Biochemist: This site on a DinB family protein from Catalimonadaceae mixes greasy helical surfaces with charged side chains. How does a minibinder cover the former without stranding the latter away from water?

The target sequence is: MKRTFLVALILSVLFLPEGFAQTEIALENEFADDFYPVWQRAGEYLLEVAEAMPAELYAYQPTEEIFTFAEQLMHTAANIYFLNATYIQDEDMADFDLEAEGKSKEEIMQILREAIATVDTSYHALAAGEENEPVNLFNRIETNKKRVLMLMRDHMTHHRGQLVIYLRMNGIQPPAYVGW

The starting binder is: SDDDDDEELEEYLKRFMILLPMFQRLMKEYEELKKEGKKSAAKSSKIHLRFVIFALMKILRRMIAILEKSDDDDDEAIAILEAMLEFFEELLKQ

The two are predicted to dock like this:
Amino acid sequence: MKRTFLVALILSVLFLPEGFAQTEIALENEFADDFYPVWQRAGEYLLEVAEAMPAELYAYQPTEEIFTFAEQLMHTAANIYFLNATYIQDEDMADFDLEAEGKSKEEIMQILREAIATVDTSYHALAAGEENEPVNLFNRIETNKKRVLMLMRDHMTHHRGQLVIYLRMNGIQPPAYVGW
Amino acid sequence: SDDDDDEELEEYLKRFMILLPMFQRLMKEYEELKKEGKKSAAKSSKIHLRFVIFALMKILRRMIAILEKSDDDDDEAIAILEAMLEFFEELLKQ
């Protein structure tokens, strides 16, 4: 009885007309309330760094042994997709074209925006207590979903810090630091 | 217990209700980009759309699992959720 009502409610929402107003809804998850804003600002900062590099310098690399600017961004996007799909959404990583070769700055920035936005989805989908669900990271590190979400931000910060140097090596002043 | 199962179902329903408008918006954006012939932008916008679909499918699978473990007769509710799951699975093939 009660369960049939819940399912009928889902059905009624699925057929709502276009233009159904969406208001900002509280996440109702204490971890997400604290860390989703941190993710949002970290993502915005990375996009500012990516925007600051002129398109003609996306192939720049400080040495032949390290990634180009474009490859750094796509590596960051690929890490987000992999960790999010595998450990948060329990899906195999889709067959995404995440190679930098042949992509314009506009394409790379769009892919990066989309990658960042997939984690917004994960925070909004996170059920109460789900952040504590166990994860066997890389098949060898016993941890949980909350730490994987924190790892995505940590990995982004790692590569963003490197990209700030790429900008400075080309005489470009980096965007102001936001680390909160 | 049935009370714990009902609370868990309500939690997943909340998450479904949060994600569904996001899905509708992203579907509209994707279709608009395709109609405008912006193939590269459409390809990129599809990535976030697929992750929203992944999240919705996970929620549906978890709701089905709760109902299947229950002693209640929920066959009609399960069939509805399975039809929704199939709908999203078909979308991922496109």
């Amino acid at each position: 009885m009660k369960r049939t009502f819940l399912v009928a409610l889902i059905l009624s929402v699925l057929f709502l007309p276009e233009g159904f107003a969406q208001t900002e809804i509280a996440l109702e998850n204490e971890f997400a309330d604290d860390f989703y804003p941190v993710w949002q600002r970290a993502g915005e900062y990375l996009l500012e760094v990516a925007e600051a590099m002129p398109a003609e310098l996306y192939a720049y690399q400080p040495t032949e042994e390290i990634f180009t600017f474009a490859e750094q961004l796509m590596h960051t996007a690929a890490n987000i997709y992999f960790l999010n799909a595998t450990y948060i959404q329990d899906e195999d990583m889709a067959d995404f074209d995440l190679e930098a070769e042949g992509k314009s700055k506009e394409e790379i920035m769009q892919i990066l925006r989309e990658a960042i936005a997939t984690v917004d989805t994960s925070y909004h989908a996170l059920a109460a207590g789900e952040e504590n669900e166990p994860v066997n990271l890389f098949n060898r590190i016993e941890t949980n979903k909350k730490r994987v979400l924190m790892l995505m931000r940590d990995h982004m910060t790692h590569h963003r810090g490197q990209l700030v140097i790429y900008l400075r090596m080309n005489g470009i002043q980096p965007p102001a630091y936001v680390g909160w | 217990s049935d009370d714990d199962d009902d609370e868990e179902l309500e939690e997943y329903l909340k998450r479904f209700m949060i994600l569904l408008p996001m899905f509708q918006r992203l579907m509209k954006e994707y279709e608009e980009l395709k109609k405008e012939g912006k193939k590269s932008a459409a390809k990129s916008s599809k990535i976030h759309l697929r992750f929203v679909i992944f999240a919705l499918m996970k929620i549906l699978r978890r709701m089905i699992a709760i109902l299947e473990k229950s002693d209640d007769d929920d066959d009609e509710a399960i069939a509805i959720l399975e039809a929704m799951l199939e709908f999203f699975e078909e979308l991922l093939k496109q």

Structural biologist: We can compare substitutions to find out. None of these binders has been made or assayed, and structures and outcomes alike are computed.

Biochemist: What is the expected outcome of S44G/R62K in the binder?

Structural biologist: Binding is likely impaired, so the start remains the running best. In helix 2, S44 rests against target Q110, whereas glycine only grazes E114. Lysine loses R62's salt bridges to target E130 and E133, and binder R61 loses its bridge to target E91. Either substitution could be responsible.

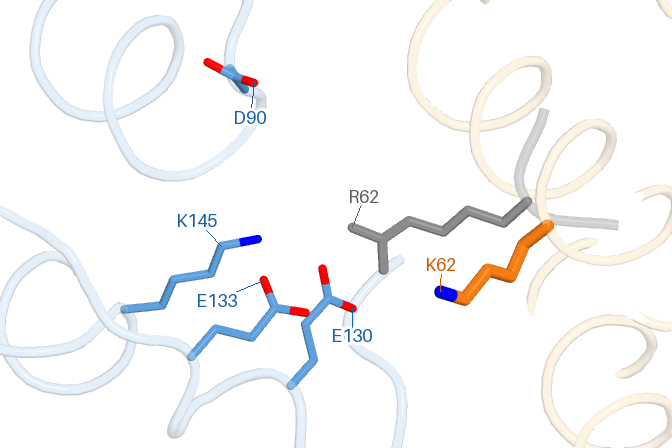
R62K is shown near target E130, E133 and K145, with the old side chain gray, the new one orange and target residues blue. These views use one predicted model apiece and draw its polar contacts as dashes; only those that persist from model to model count as bonds in the text.

Biochemist: Could F54W cost the binder some of its grip?

Structural biologist: No, the predicted grip tightens, and this candidate becomes the running best. Phenylalanine at this helix 2 position lies against target E91, while tryptophan also reaches A85, Q89 and M93. Binder F51 gains contact with target Q89 too. The larger ring probably covers surface that phenylalanine leaves open.

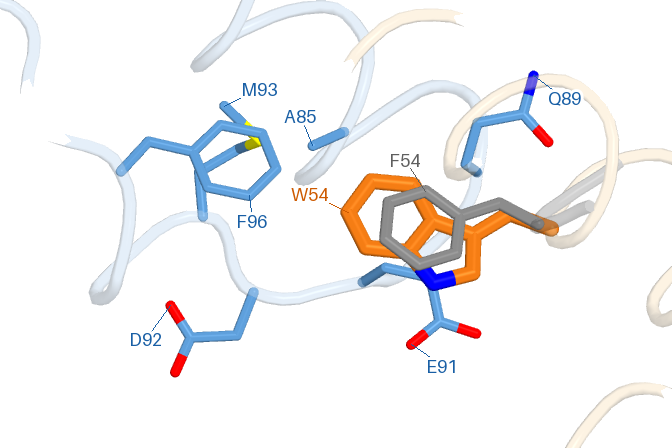
F54W is shown with target A85, Q89, E91 and M93.

Biochemist: Does S44I/R50Y undermine what the running best does well?

Structural biologist: No, it is predicted to build on it, and both substitutions carry forward. In the running best, S44 only brushes target Q110, I111 and E114, whereas isoleucine nestles against them. Even polar side chains have carbon stretches that a hydrophobic group can cover. Further along helix 2, Y50 gives up R50's contact with target F96. The new packing is a plausible explanation, but neither change is isolated.

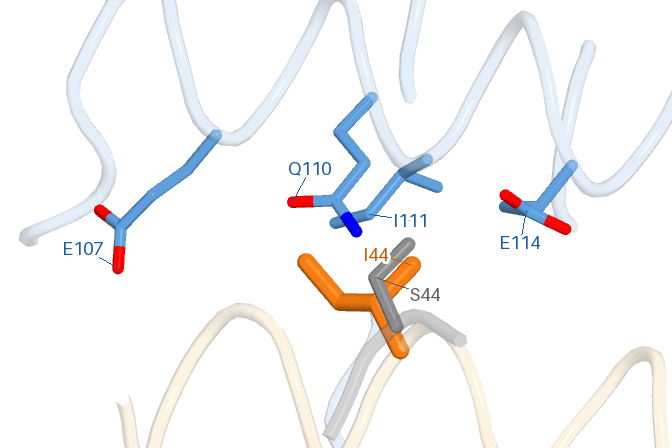
S44I is shown with target Q110, I111 and E114.

Biochemist: Could D6E boost binding?

Structural biologist: No, predicted binding stays level, and D6 is retained. This helix 1 aspartate forms a salt bridge with target R3, while the longer glutamate merely skims M1. That bridge appears dispensable.

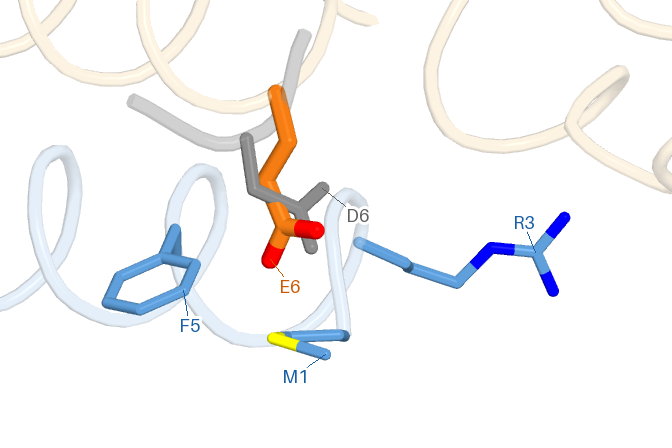
D6E is shown with target M1, R3 and F5.

Biochemist: What happens to affinity with S40Y/V52Q/R61H?

Structural biologist: Predicted affinity falls sharply, so these helix 2 changes are dropped. Y40 trades serine's hydrogen bond to target E107 for packing against K103, E107 and I111. Q52 keeps valine's contact with target T121 and adds a hydrogen bond, while H61 loses the bridge to target E91. Binder R15 also loses hydrogen bonds to the target backbone. The losses may outweigh the new contacts, but no single substitution can be blamed.

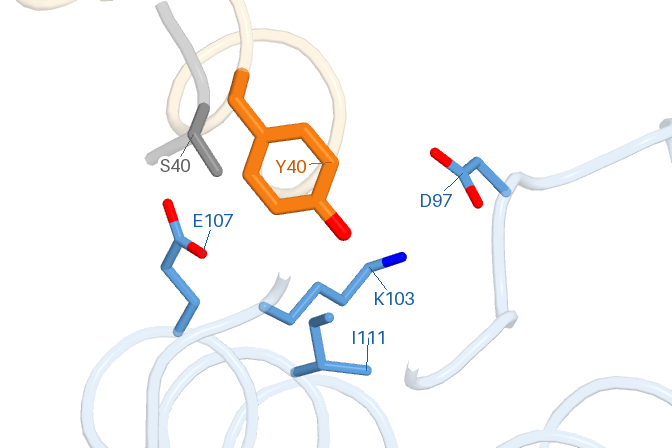
S40Y is shown with target K103, E107 and I111.

Biochemist: How is A41T/H48M/V52L expected to compare with the running best?

Structural biologist: Binding is likely much impaired, and the candidate is set aside without a reliable bound arrangement. In the running best, A41's backbone hydrogen-bonds to target Q110, H48 hydrogen-bonds to target E114, T121 and the A117 backbone, and V52 touches target T121. Methionine cannot reproduce histidine's polar network, which is one possible cause.

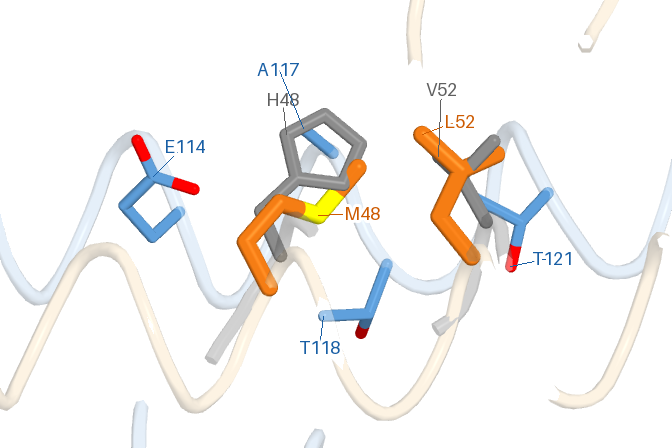
H48M and V52L are shown with target E114, A117, T118 and T121.

Biochemist: Could D6K/D72R loosen the grip?

Structural biologist: No, the modelled grip stays about as before, and the running best stands. D6 and the binder's loop residue D72 both pair with target R3, and their positive replacements find no lasting partner. The binder shifts and loses some packing against target R3 and I10, so this end of the interface seems forgiving.

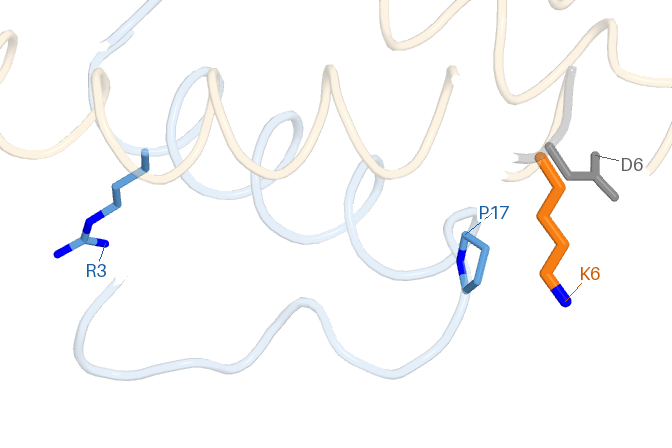
D6K is shown with target R3 and P17.

Biochemist: Does Q24L/R62K undermine the running best?

Structural biologist: No, it is predicted to keep pace, though it is not adopted. Q24 in helix 1 grazes target V13, L14 and L16, and leucine holds no contact. K62 gives up arginine's bridges to target E130 and E133, while binder K58 switches from target E130 to D90. That rearrangement may compensate, or R62's bridges may contribute little.

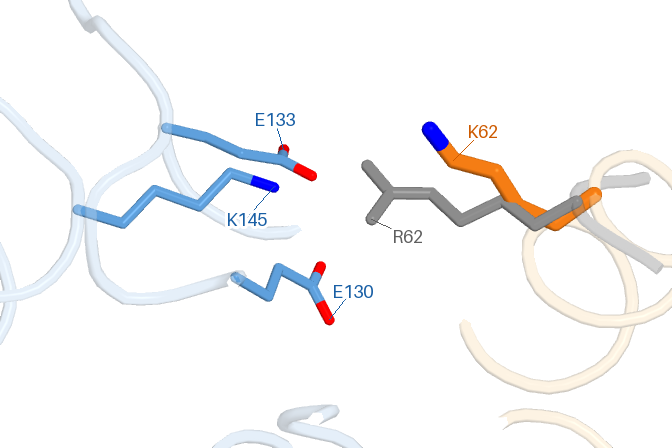
R62K is shown with target E130, E133 and K145.

Biochemist: Could M22E strengthen binding?

Structural biologist: No, binding is expected to stay level, leaving the running best unchanged. M22 in helix 1 leans on target H124, whereas glutamate scarcely reaches T121. Binder L19 picks up contact with target H124, perhaps covering the loss.

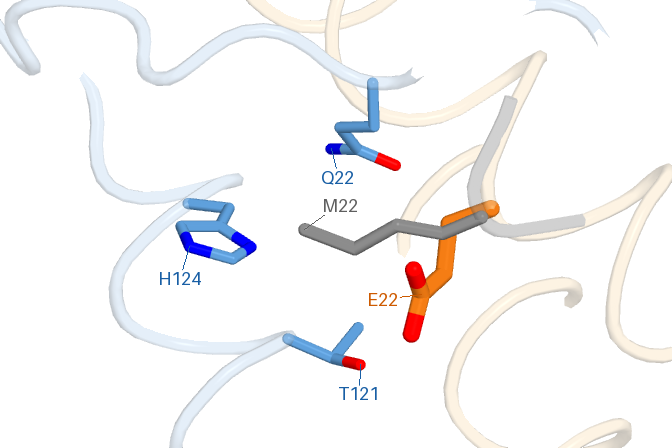
M22E is shown with target Q22, T121 and H124.

Biochemist: What does I44K/I80K/F87M do to affinity?

Structural biologist: Computed affinity falls steeply, and the candidate is discarded with no trustworthy placement. Lysines replace I44, which covers target Q110, I111 and E114, and I80 in helix 3, which covers target V7 and L11. Burying charge there is probably costly. Binder F87 has no stable target contact, although replacing it could affect the fold.

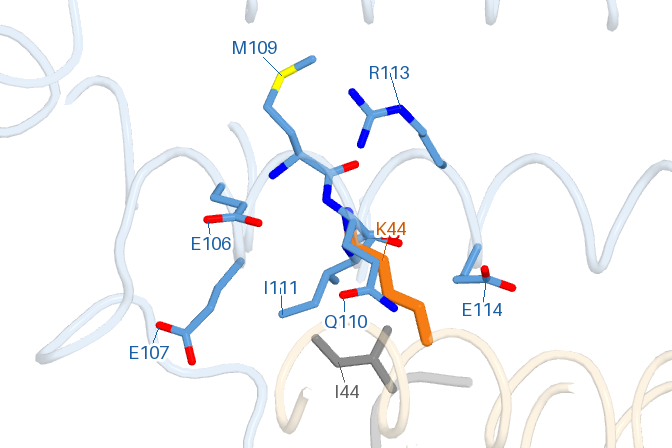
I44K is laid onto the earlier design's pose near target Q110, I111 and E114.

Biochemist: What is the expected outcome of L20P/K58E?

Structural biologist: Binding is likely far weaker, so neither is kept, and the binder's position is uncertain. L20 sits against target V13 and L14, and proline could disrupt helix 1. K58 in helix 2 pairs with target E130 and hydrogen-bonds to the I88 backbone, where glutamate could bring repulsion instead. The effects cannot be separated.

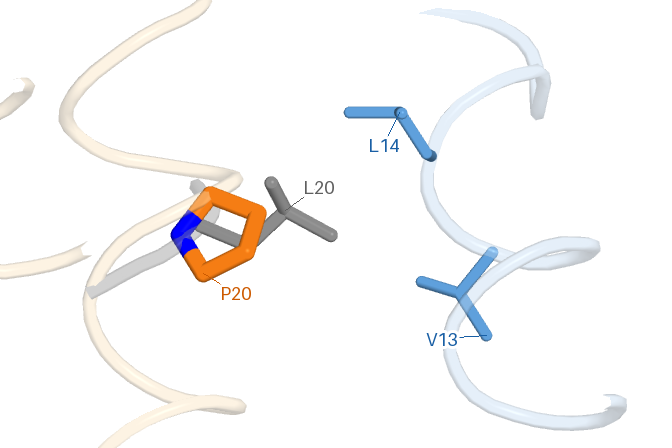
L20P is laid onto the earlier design's pose beside target V13 and L14.

Biochemist: Could Y12V/L19S/V52L cost some grip?

Structural biologist: Yes, the predicted grip loosens greatly, with no convincing complex, and the running best stays. In helix 1, Y12 covers target A127 and L19 covers target A125. Smaller replacements may leave those alanines bare, while leucine at binder position 52 might crowd target T121.

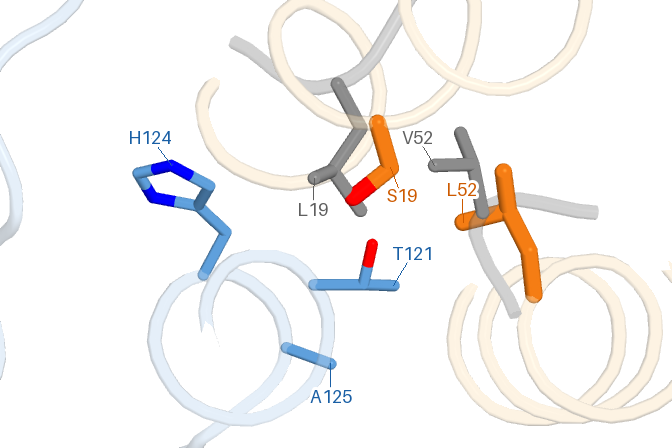
L19S and V52L are shown with target T121, H124 and A125.

Biochemist: Does L19R/H48Y/R61H undermine the existing interface?

Structural biologist: Yes, it is predicted to undermine it severely, and the candidate is dropped. Arginine brings charge to where L19 meets target A125, tyrosine may be too bulky for H48's site by target E114 and T121, and histidine is unlikely to preserve R61's bridge to target E91. Without a dependable bound structure, these remain inferences.

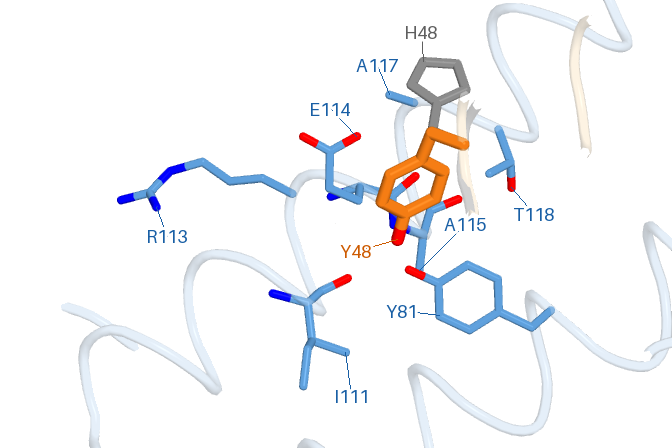
H48Y is laid onto the earlier design's pose near target E114, A117 and T118.

Biochemist: Could L19F/D74E boost binding?

Structural biologist: No, predicted binding drops greatly, with no settled binding mode, and neither carries forward. Phenylalanine may fit poorly against target A125, and lengthening the binder's loop residue D74 may disturb its bridge to target R3. Each candidate replacing L19 fares badly, though always alongside other changes.

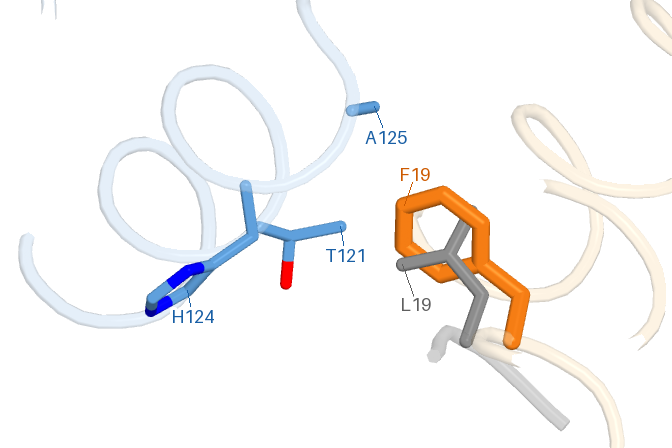
L19F is shown with target T121, H124 and A125.

Biochemist: What happens to affinity with A41G?

Structural biologist: Predicted affinity falls, so alanine stays. Its backbone hydrogen bond to target Q110 disappears, as do binder W54's contact with target Q89 and binder R15's hydrogen bond to target L27. Glycine has the same backbone groups, so its flexibility may be unsettling helix 2.

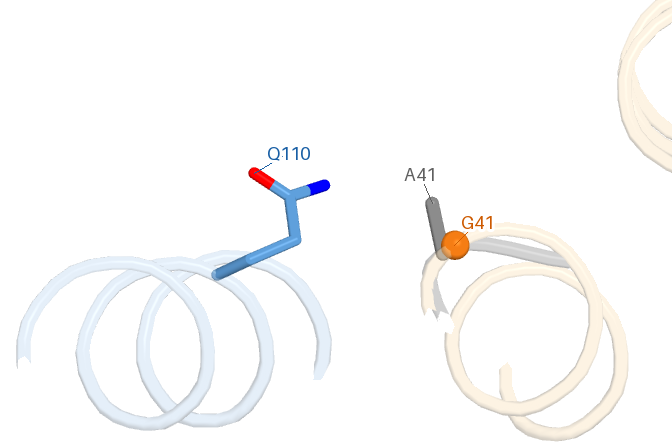
A41G is shown with target Q110.

Biochemist: How is E11D/M22E/M84Y expected to fare?

Structural biologist: Binding is likely improved, and all three are kept. M84 in helix 3 touches target I10 and L11, while tyrosine packs against L11 and hydrogen-bonds to its backbone. In helix 1, D11 preserves glutamate's contacts with target A127 and A128, and E22 loses target H124. Binder K14 and R15 gain packing, but each loses a polar contact. Tyrosine's ring and hydroxyl plausibly suit this site, and M22E alone is neutral, but the gain cannot be assigned to one substitution.

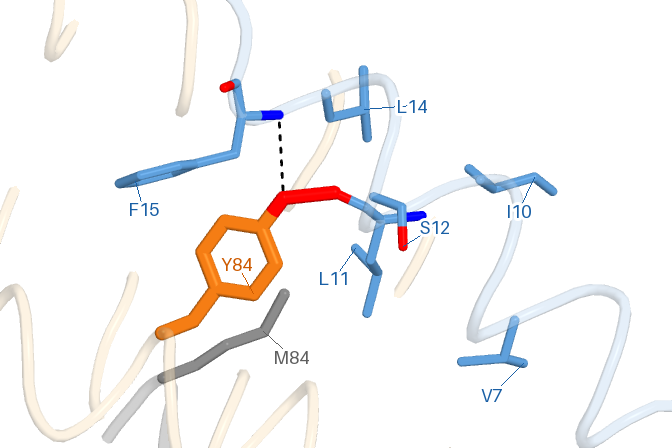
M84Y is shown with target I10, L11 and L14.

Biochemist: Which design is best overall?

Structural biologist: The one carrying E11D/M22E/S44I/R50Y/F54W/M84Y. It is predicted to bind far better than the start, with a confidently modelled interface.

Its sequence is: SDDDDDEELEDYLKRFMILLPEFQRLMKEYEELKKEGKKSAAKISKIHLYFVIWALMKILRRMIAILEKSDDDDDEAIAILEAYLEFFEELLKQ

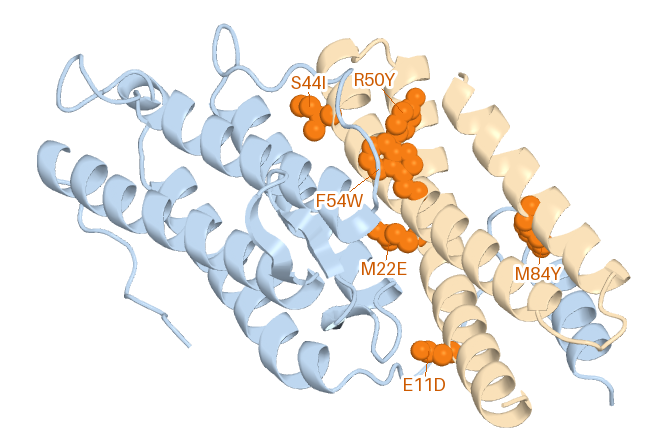
The whole final complex is shown with the target pale blue, the binder pale orange and side chains that differ from the start as orange spheres.

Biochemist: So what does this target want from a binder?

Structural biologist: The predictions favor broad packing along binder helix 2, most clearly tryptophan at 54 against target A85, Q89, E91 and M93, beside the aromatic binder residue F51. They also prefer alanine to glycine at 41. Less directly, combined substitutions support a branched hydrophobe at 44, a hydrogen-bonding histidine at 48, a compact valine at 52 and a positive charge at 58.

On the binder's other helices, they favor leucines at 19 and 20 against target A125 and L14, with isoleucine at 80 and tyrosine at 84 over target L11. Salt bridges from binder positions 6, 62 and 72 look negotiable. The predictions argue against putting charge on the packed positions 19, 44 and 80, replacing H48, or introducing glycine or proline into the contacting helices.